# Editing a minibinder against a bacterial tetratricopeptide repeat protein

The target is a bacterial tetratricopeptide repeat protein, or possibly one domain of it. Its site is largely helical, mixing aromatic and aliphatic side chains with charged ones.

Target sequence: MAKQDDPDWWTTAIGLEAQGKLGAAEKVIRRALDPQGEPSSAQIAYLYELRCRRLAKEGRFEEARAAAETGYSFMCEYASGATSGCEGIALSQEANLYRKTLDKALRQAEAKAVPRVKRKLT

The starting binder, a helical design of 93 residues: LNLFSDDEDANNHKIYRYAVRLIEQGYYNIAEILVTILQLLPQENPDMELIYYYLDQLEEEIARARRDPEKQELADILQMILDYFKEKAEEAQ

Binder helix 1 supplies most of the interface, reaching from target Trp10 to the stretch between Glu87 and Lys100. All structures and effects on binding here are a model's informed guesses, not measurements. Each candidate is made from the running best, initially the starting design.

## Leucine 1 to glutamine, aspartate 9 to methionine, glutamate 24 to tryptophan

Binder Leu1 touches target Gln19. Binder Asp9 contacts target Leu97 and pairs with Lys100 and Lys104, while binder Glu24 hydrogen-bonds to target Ser40 and Tyr78. Together, the edits seem strongly unfavorable to predicted binding. No reliable pose emerges, so lost polar interactions are only a possible explanation.

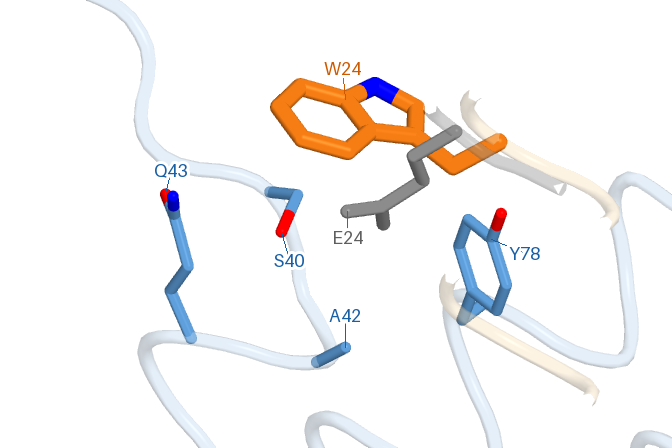
Glutamate 24 to tryptophan, old side chain gray and new orange, with target Ser40 and Tyr78 in blue. Here and below, any dashes link polar atoms that lie close in one sampled model; the text counts only contacts that most of the models share.

## Tyrosine 16 to isoleucine

Binder Tyr16 lies across target Ala90, Gln93, Glu94 and Leu97. From what the model says, isoleucine likely diminishes binding. It reaches the same residues, but other helix 1 contacts disappear, suggesting that the broad ring seats the helix better than a short, branched side chain.

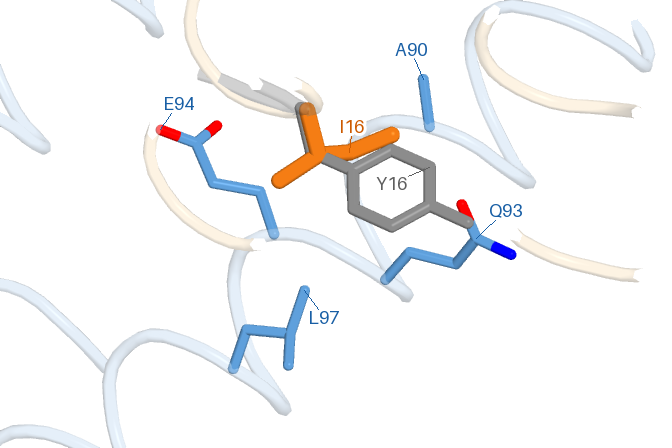
Tyrosine 16 to isoleucine, with target Ala90, Gln93, Glu94 and Leu97.

## Histidine 13 to methionine

Binder His13, in helix 1, rests against target Glu94, Leu97 and Tyr98. For methionine, the model expects binding to rise, and the edit is carried forward. The partners are unchanged; a flexible, nonpolar side chain probably suits the leucine and tyrosine better than a polar imidazole does.

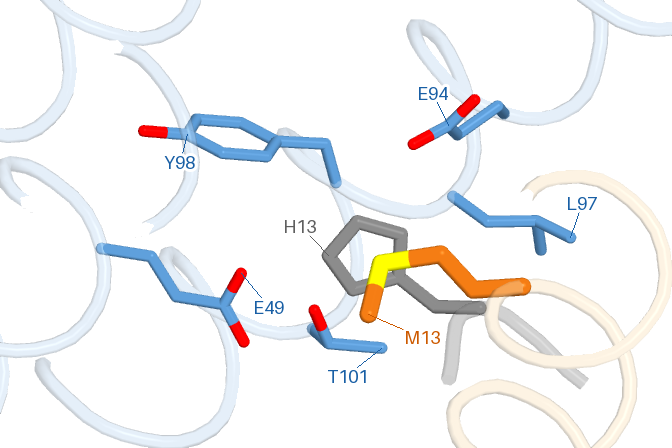
Histidine 13 to methionine, with target Glu94, Leu97 and Tyr98.

## Leucine 1 to lysine

In the running best, the binder's terminal Leu1 has no stable partner. Introducing lysine conserves predicted affinity, and the edit is not kept. It only grazes target Gln19, probably too lightly to matter.

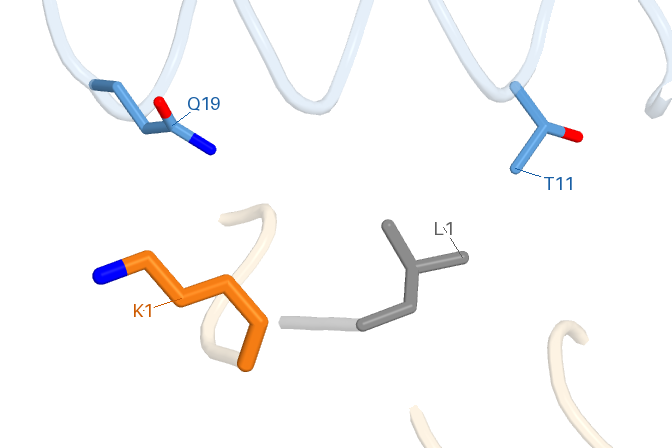
Leucine 1 to lysine, with target Thr11 and Gln19.

## Arginine 17 to tryptophan

Binder Arg17, in helix 1, forms salt bridges with target Glu49 and Glu94. The computed effect of tryptophan is neutral, so arginine stays. The indole meets target Trp9, Trp10 and Glu94. Either packing compensates for the salt bridges, or they contribute little.

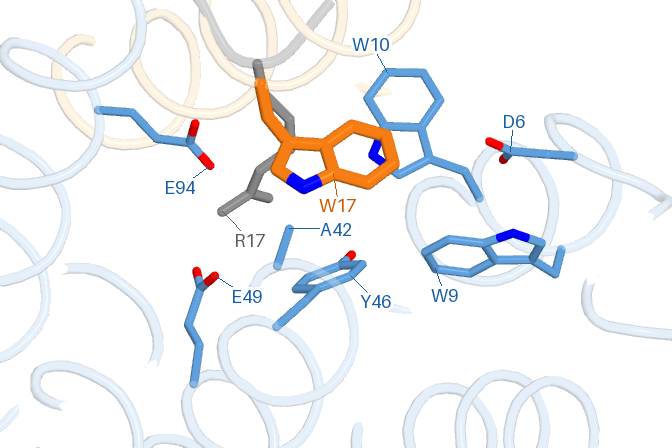
Arginine 17 to tryptophan, with target Trp9, Trp10, Glu49 and Glu94.

## Isoleucine 23 to alanine, tyrosine 28 to arginine, glutamate 32 to alanine

These residues of binder helices 1 and 2 all touch target Cys86; the isoleucine also meets Glu87, and the tyrosine hydrogen-bonds to Ser84. The combination appears unfavorable to modelled binding. Binder Arg28 pairs with target Glu87, but of the three only Ala32 still reaches Cys86. Thinner packing there may outweigh the new salt bridge.

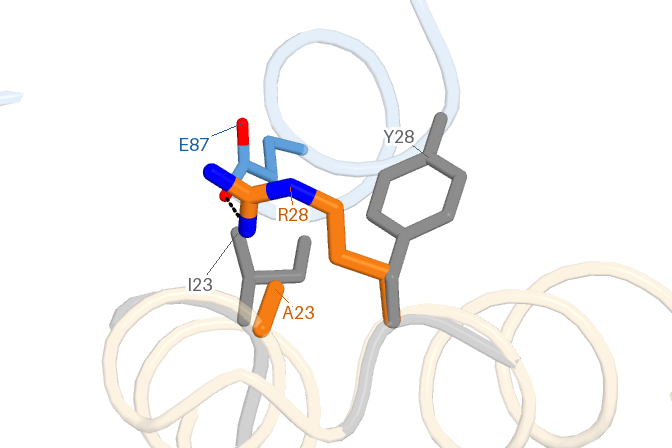
Tyrosine 28 to arginine and isoleucine 23 to alanine near target Glu87, with the old binder superposed on the new pose.

## Methionine 13 to leucine

Binder Met13 contacts target Glu94, Leu97 and Tyr98. By the model's account, leucine likely has no effect on binding, and methionine remains. Leucine keeps the same partners, suggesting that nonpolar character matters more here than exact shape.

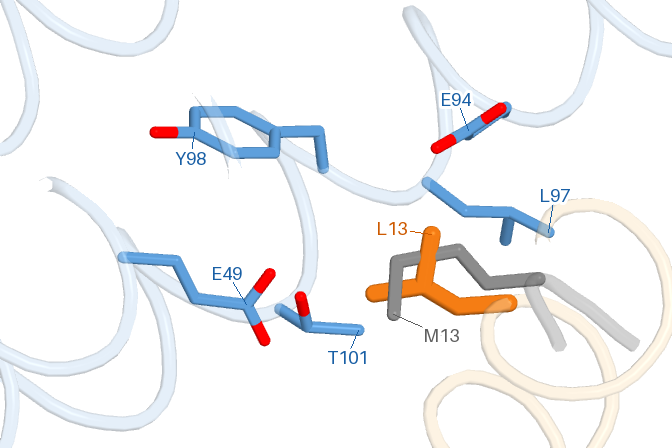
Methionine 13 to leucine, with target Glu94, Leu97 and Tyr98.

## Leucine 1 to asparagine

Binder Leu1 still lacks a lasting contact. With asparagine, the model expects binding to hold, and the running best stands. Asparagine finds no partner either, as one might expect at a loose terminus.

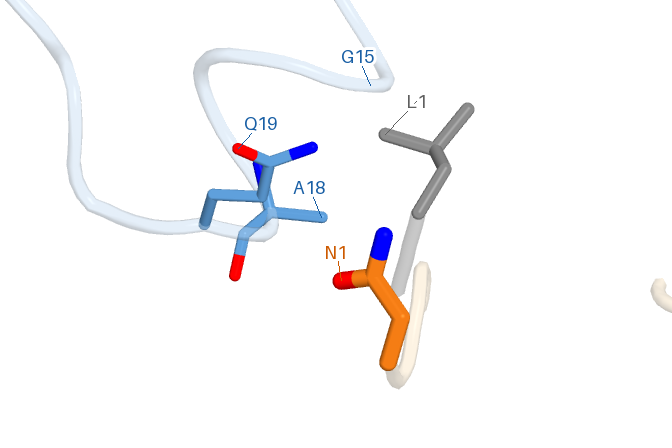
Leucine 1 to asparagine near target Ala18 and Gln19, with the old binder superposed on the new pose.

## Alanine 31 to lysine

Binder Ala31, in helix 2, just brushes target Cys86. Introducing lysine severely compromises predicted affinity. The model cannot place this candidate with confidence; perhaps there is no room for a long, charged side chain.

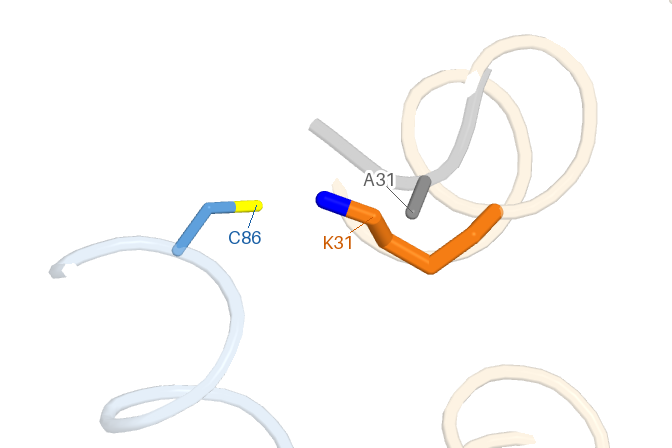
Alanine 31 to lysine, with target Cys86.

## Aspartate 7 to glycine, lysine 14 to arginine, arginine 17 to lysine

Binder Asp7 pairs with target Lys104, binder Lys14 grazes target Trp10, and binder Arg17 bridges target Glu49 and Glu94. The net effect on computed binding is neutral, and none of the edits is kept. Binder Lys17 retains both bridges, and binder Arg14 reaches target Ile14 and Glu17, possibly offsetting the lost salt bridges to target Lys104.

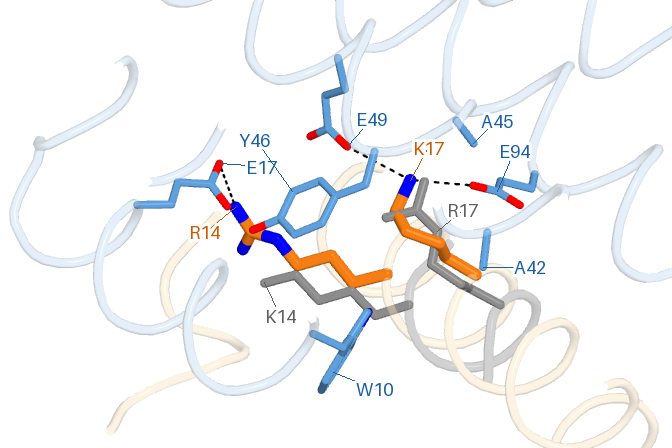
Arginine 17 to lysine and lysine 14 to arginine, with target Trp10, Glu17, Glu49 and Glu94.

## Glutamate 24 to lysine

Binder Glu24, late in helix 1, hydrogen-bonds to target Tyr78. Placed in the running best, lysine seems favorable to predicted binding and is carried forward. It trades that hydrogen bond for a salt bridge with target Glu87. Replacing an acid with a partner for this carboxylate plausibly explains the gain.

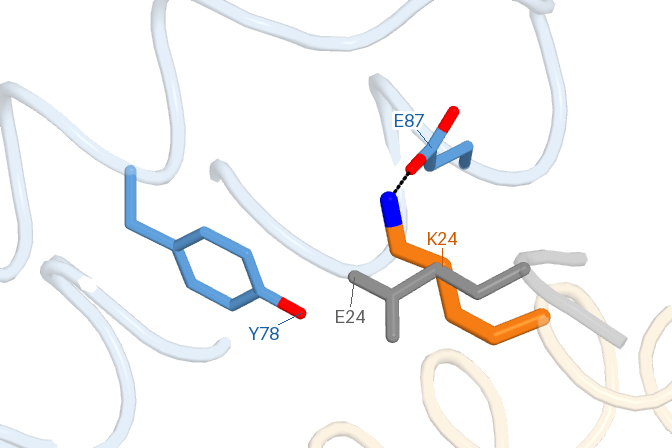
Glutamate 24 to lysine, with target Tyr78 and Glu87.

## Glutamate 8 to proline, valine 20 to arginine, arginine 21 to methionine

Along binder helix 1, Glu8 has no stable partner, Val20 sits against target Tyr78, Ala90 and Leu91, and Arg21 pairs with target Asp8 while touching Trp10. The model suggests that these edits together diminish binding. Binder Arg20 pairs with target Glu94, and binder Met21 meets target Trp9, Trp10, Ala42 and Tyr46. Putting a charge in valine's nonpolar niche may be costly, though the proline could also disturb the helix.

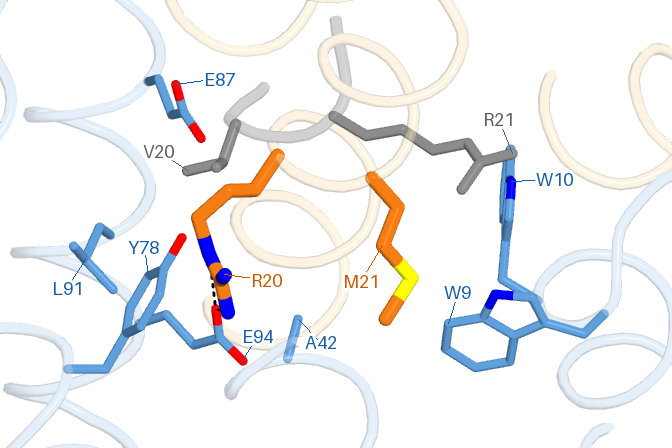
Valine 20 to arginine and arginine 21 to methionine, with target Trp10, Tyr78, Leu91 and Glu94.

## Arginine 21 to methionine, tyrosine 28 to isoleucine, lysine 86 to arginine

Binder Arg21 contacts target Asp8 and Trp10, whereas binder Tyr28 and Lys86, in helices 2 and 4, currently have no lasting target contacts. The model expects binding to rise, and all three edits are carried forward.

Binder Met21 lies against target Trp10 and Ala42, while the other two stay off the interface. Better nonpolar packing is a reasonable guess, although no candidate isolates it. The result also suggests that the previous candidate's loss involved its proline or its new arginine.

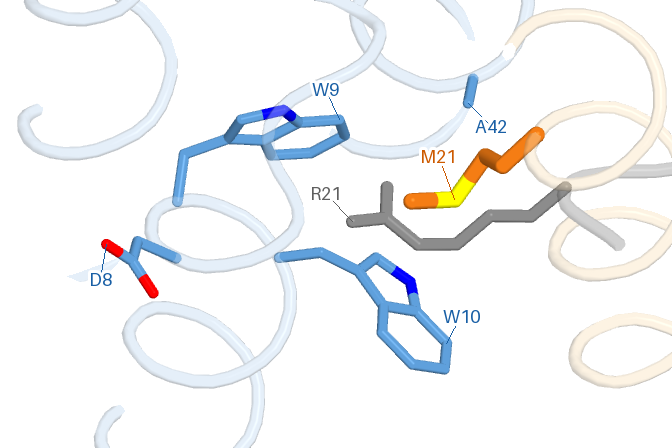
Arginine 21 to methionine, with target Asp8, Trp9, Trp10 and Ala42.

## Aspartate 7 to phenylalanine, arginine 17 to lysine, glutamine 39 to phenylalanine

Binder Asp7 pairs with target Lys104, and binder Gln39, in helix 2, touches target Ile89. Binder Arg17 now contacts target Ala42, Ala45 and Tyr46 besides its two glutamates. These edits leave predicted affinity severely compromised, with no dependable pose. Lysine at 17 was tolerated in an earlier combination, so suspicion falls on the bulky phenylalanines.

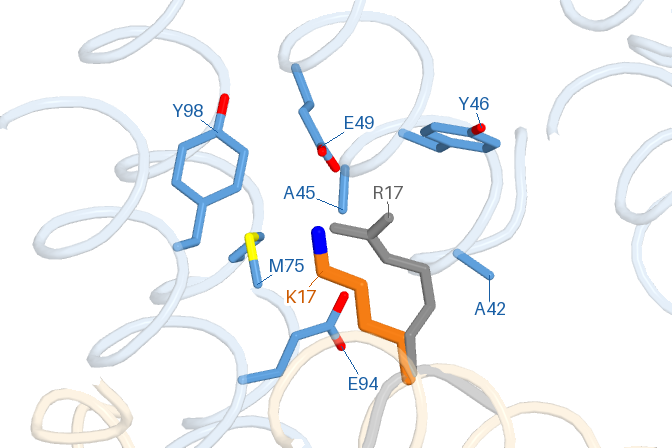
Arginine 17 to lysine near target Tyr46, Glu49 and Glu94, with the candidate superposed on the earlier pose.

## Asparagine 2 to valine, arginine 17 to phenylalanine, isoleucine 23 to tryptophan

Binder Asn2 grazes target Ile14, binder Arg17 bridges the glutamates, and binder Ile23 touches target Cys86 and Glu87. The combined effect on modelled binding is strongly detrimental. The valine makes only glancing contacts, the phenylalanine meets target Trp9, Trp10, Ala42 and Glu94, and the tryptophan adds target Ser84. Binder Met21 loses target Ala42 and binder Val35 loses target Ile89, so the large rings may unsettle nearby packing.

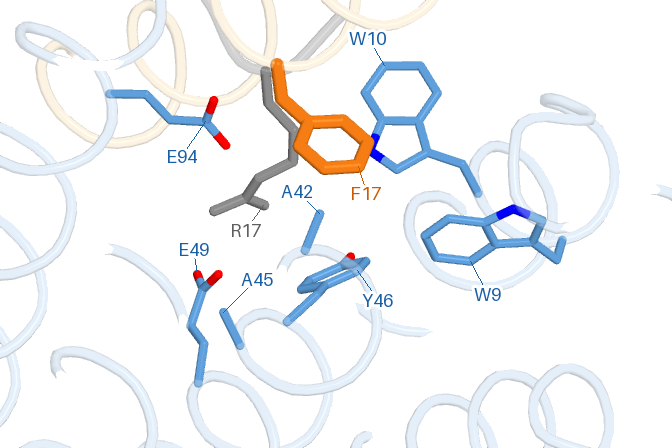
Arginine 17 to phenylalanine, with target Trp9, Trp10, Ala42 and Glu94.

## Leucine 3 to phenylalanine

Binder Leu3, in the opening loop, leans on target Trp10. Phenylalanine seems inconsequential for predicted binding and is not kept. It also reaches target Ile14, but extra contact at this edge apparently buys little.

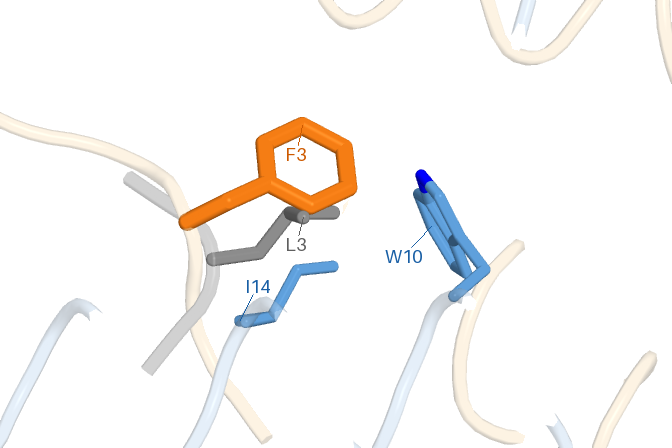
Leucine 3 to phenylalanine, with target Trp10 and Ile14.

## Arginine 17 to alanine

Binder Arg17 runs past target Ala42, Ala45 and Tyr46 to pair with Glu49 and Glu94. From what the model says, alanine likely leaves binding unchanged; arginine stays. Alanine merely brushes target Glu94, so the contacts do not explain this tolerance. Perhaps the salt bridges barely repay the cost of stripping water from their charges.

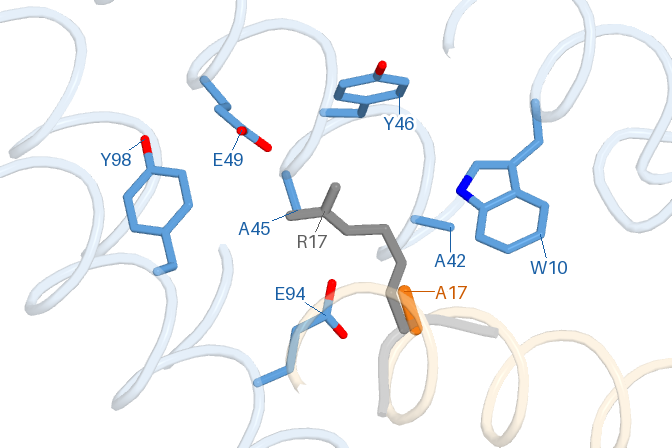
Arginine 17 to alanine, with target Tyr46, Glu49 and Glu94.

## Leucine 3 to glutamate, arginine 17 to serine, isoleucine 77 to methionine

Binder Leu3 and Ile77, the latter in helix 4, both touch target Trp10, while binder Arg17 holds its salt bridges. The model expects binding to fall sharply. The pose shifts, serine scarcely reaches target Glu94, and binder positions 3, 18 and 77 all lose target Trp10. Since alanine is tolerated at 17, uncovering that tryptophan is the likelier cause.

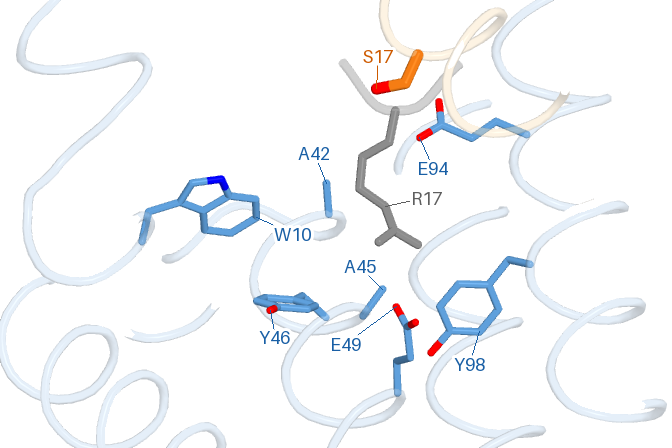
Arginine 17 to serine, with target Trp10, Glu49 and Glu94.

## Lysine 24 to tyrosine

Binder Lys24 pairs with target Glu87. Introducing tyrosine conserves predicted affinity, and lysine is retained. Tyrosine lies against the same glutamate and hydrogen-bonds to it, suggesting that a neutral donor serves as well as a positive charge.

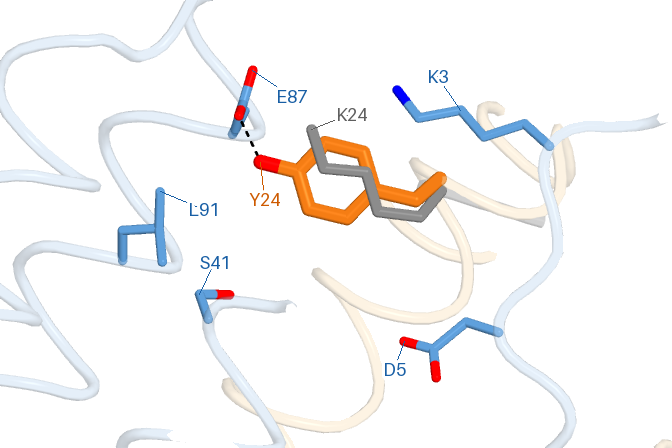
Lysine 24 to tyrosine, with target Ser41, Glu87 and Leu91.

## The final design and what the target wants

The overall best carries histidine 13 to methionine, arginine 21 to methionine, glutamate 24 to lysine, tyrosine 28 to isoleucine and lysine 86 to arginine. It is predicted to bind far better than the start, with a confidently modelled interface.

Final sequence: LNLFSDDEDANNMKIYRYAVMLIKQGYINIAEILVTILQLLPQENPDMELIYYYLDQLEEEIARARRDPEKQELADILQMILDYFREKAEEAQ

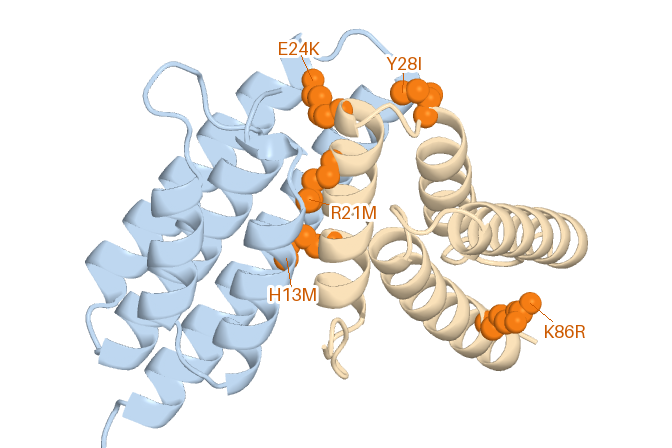
The final complex, target pale blue and binder pale orange, with side chains that differ from the start as orange spheres.

The predictions favor a largely nonpolar face on binder helix 1: methionine or leucine at 13 against target Leu97 and Tyr98, and tyrosine rather than isoleucine at 16. At binder position 24, they favor a partner for target Glu87, lysine or tyrosine, over an acid. Less directly, combined edits support binder Val20 against target Ala90 and Leu91, and nonpolar cover for target Trp10 from binder Leu3, Met21 and Ile77.

Binder position 17 is permissive in single edits despite its many contacts, as is position 1. The predictions disfavor lysine at binder position 31 and, with less certainty, shrinking or enlarging the side chains around target Cys86, placing charge at binder positions 3 or 20, or swapping the binder's polar Asp7, Asp9 and Gln39 for large nonpolar residues.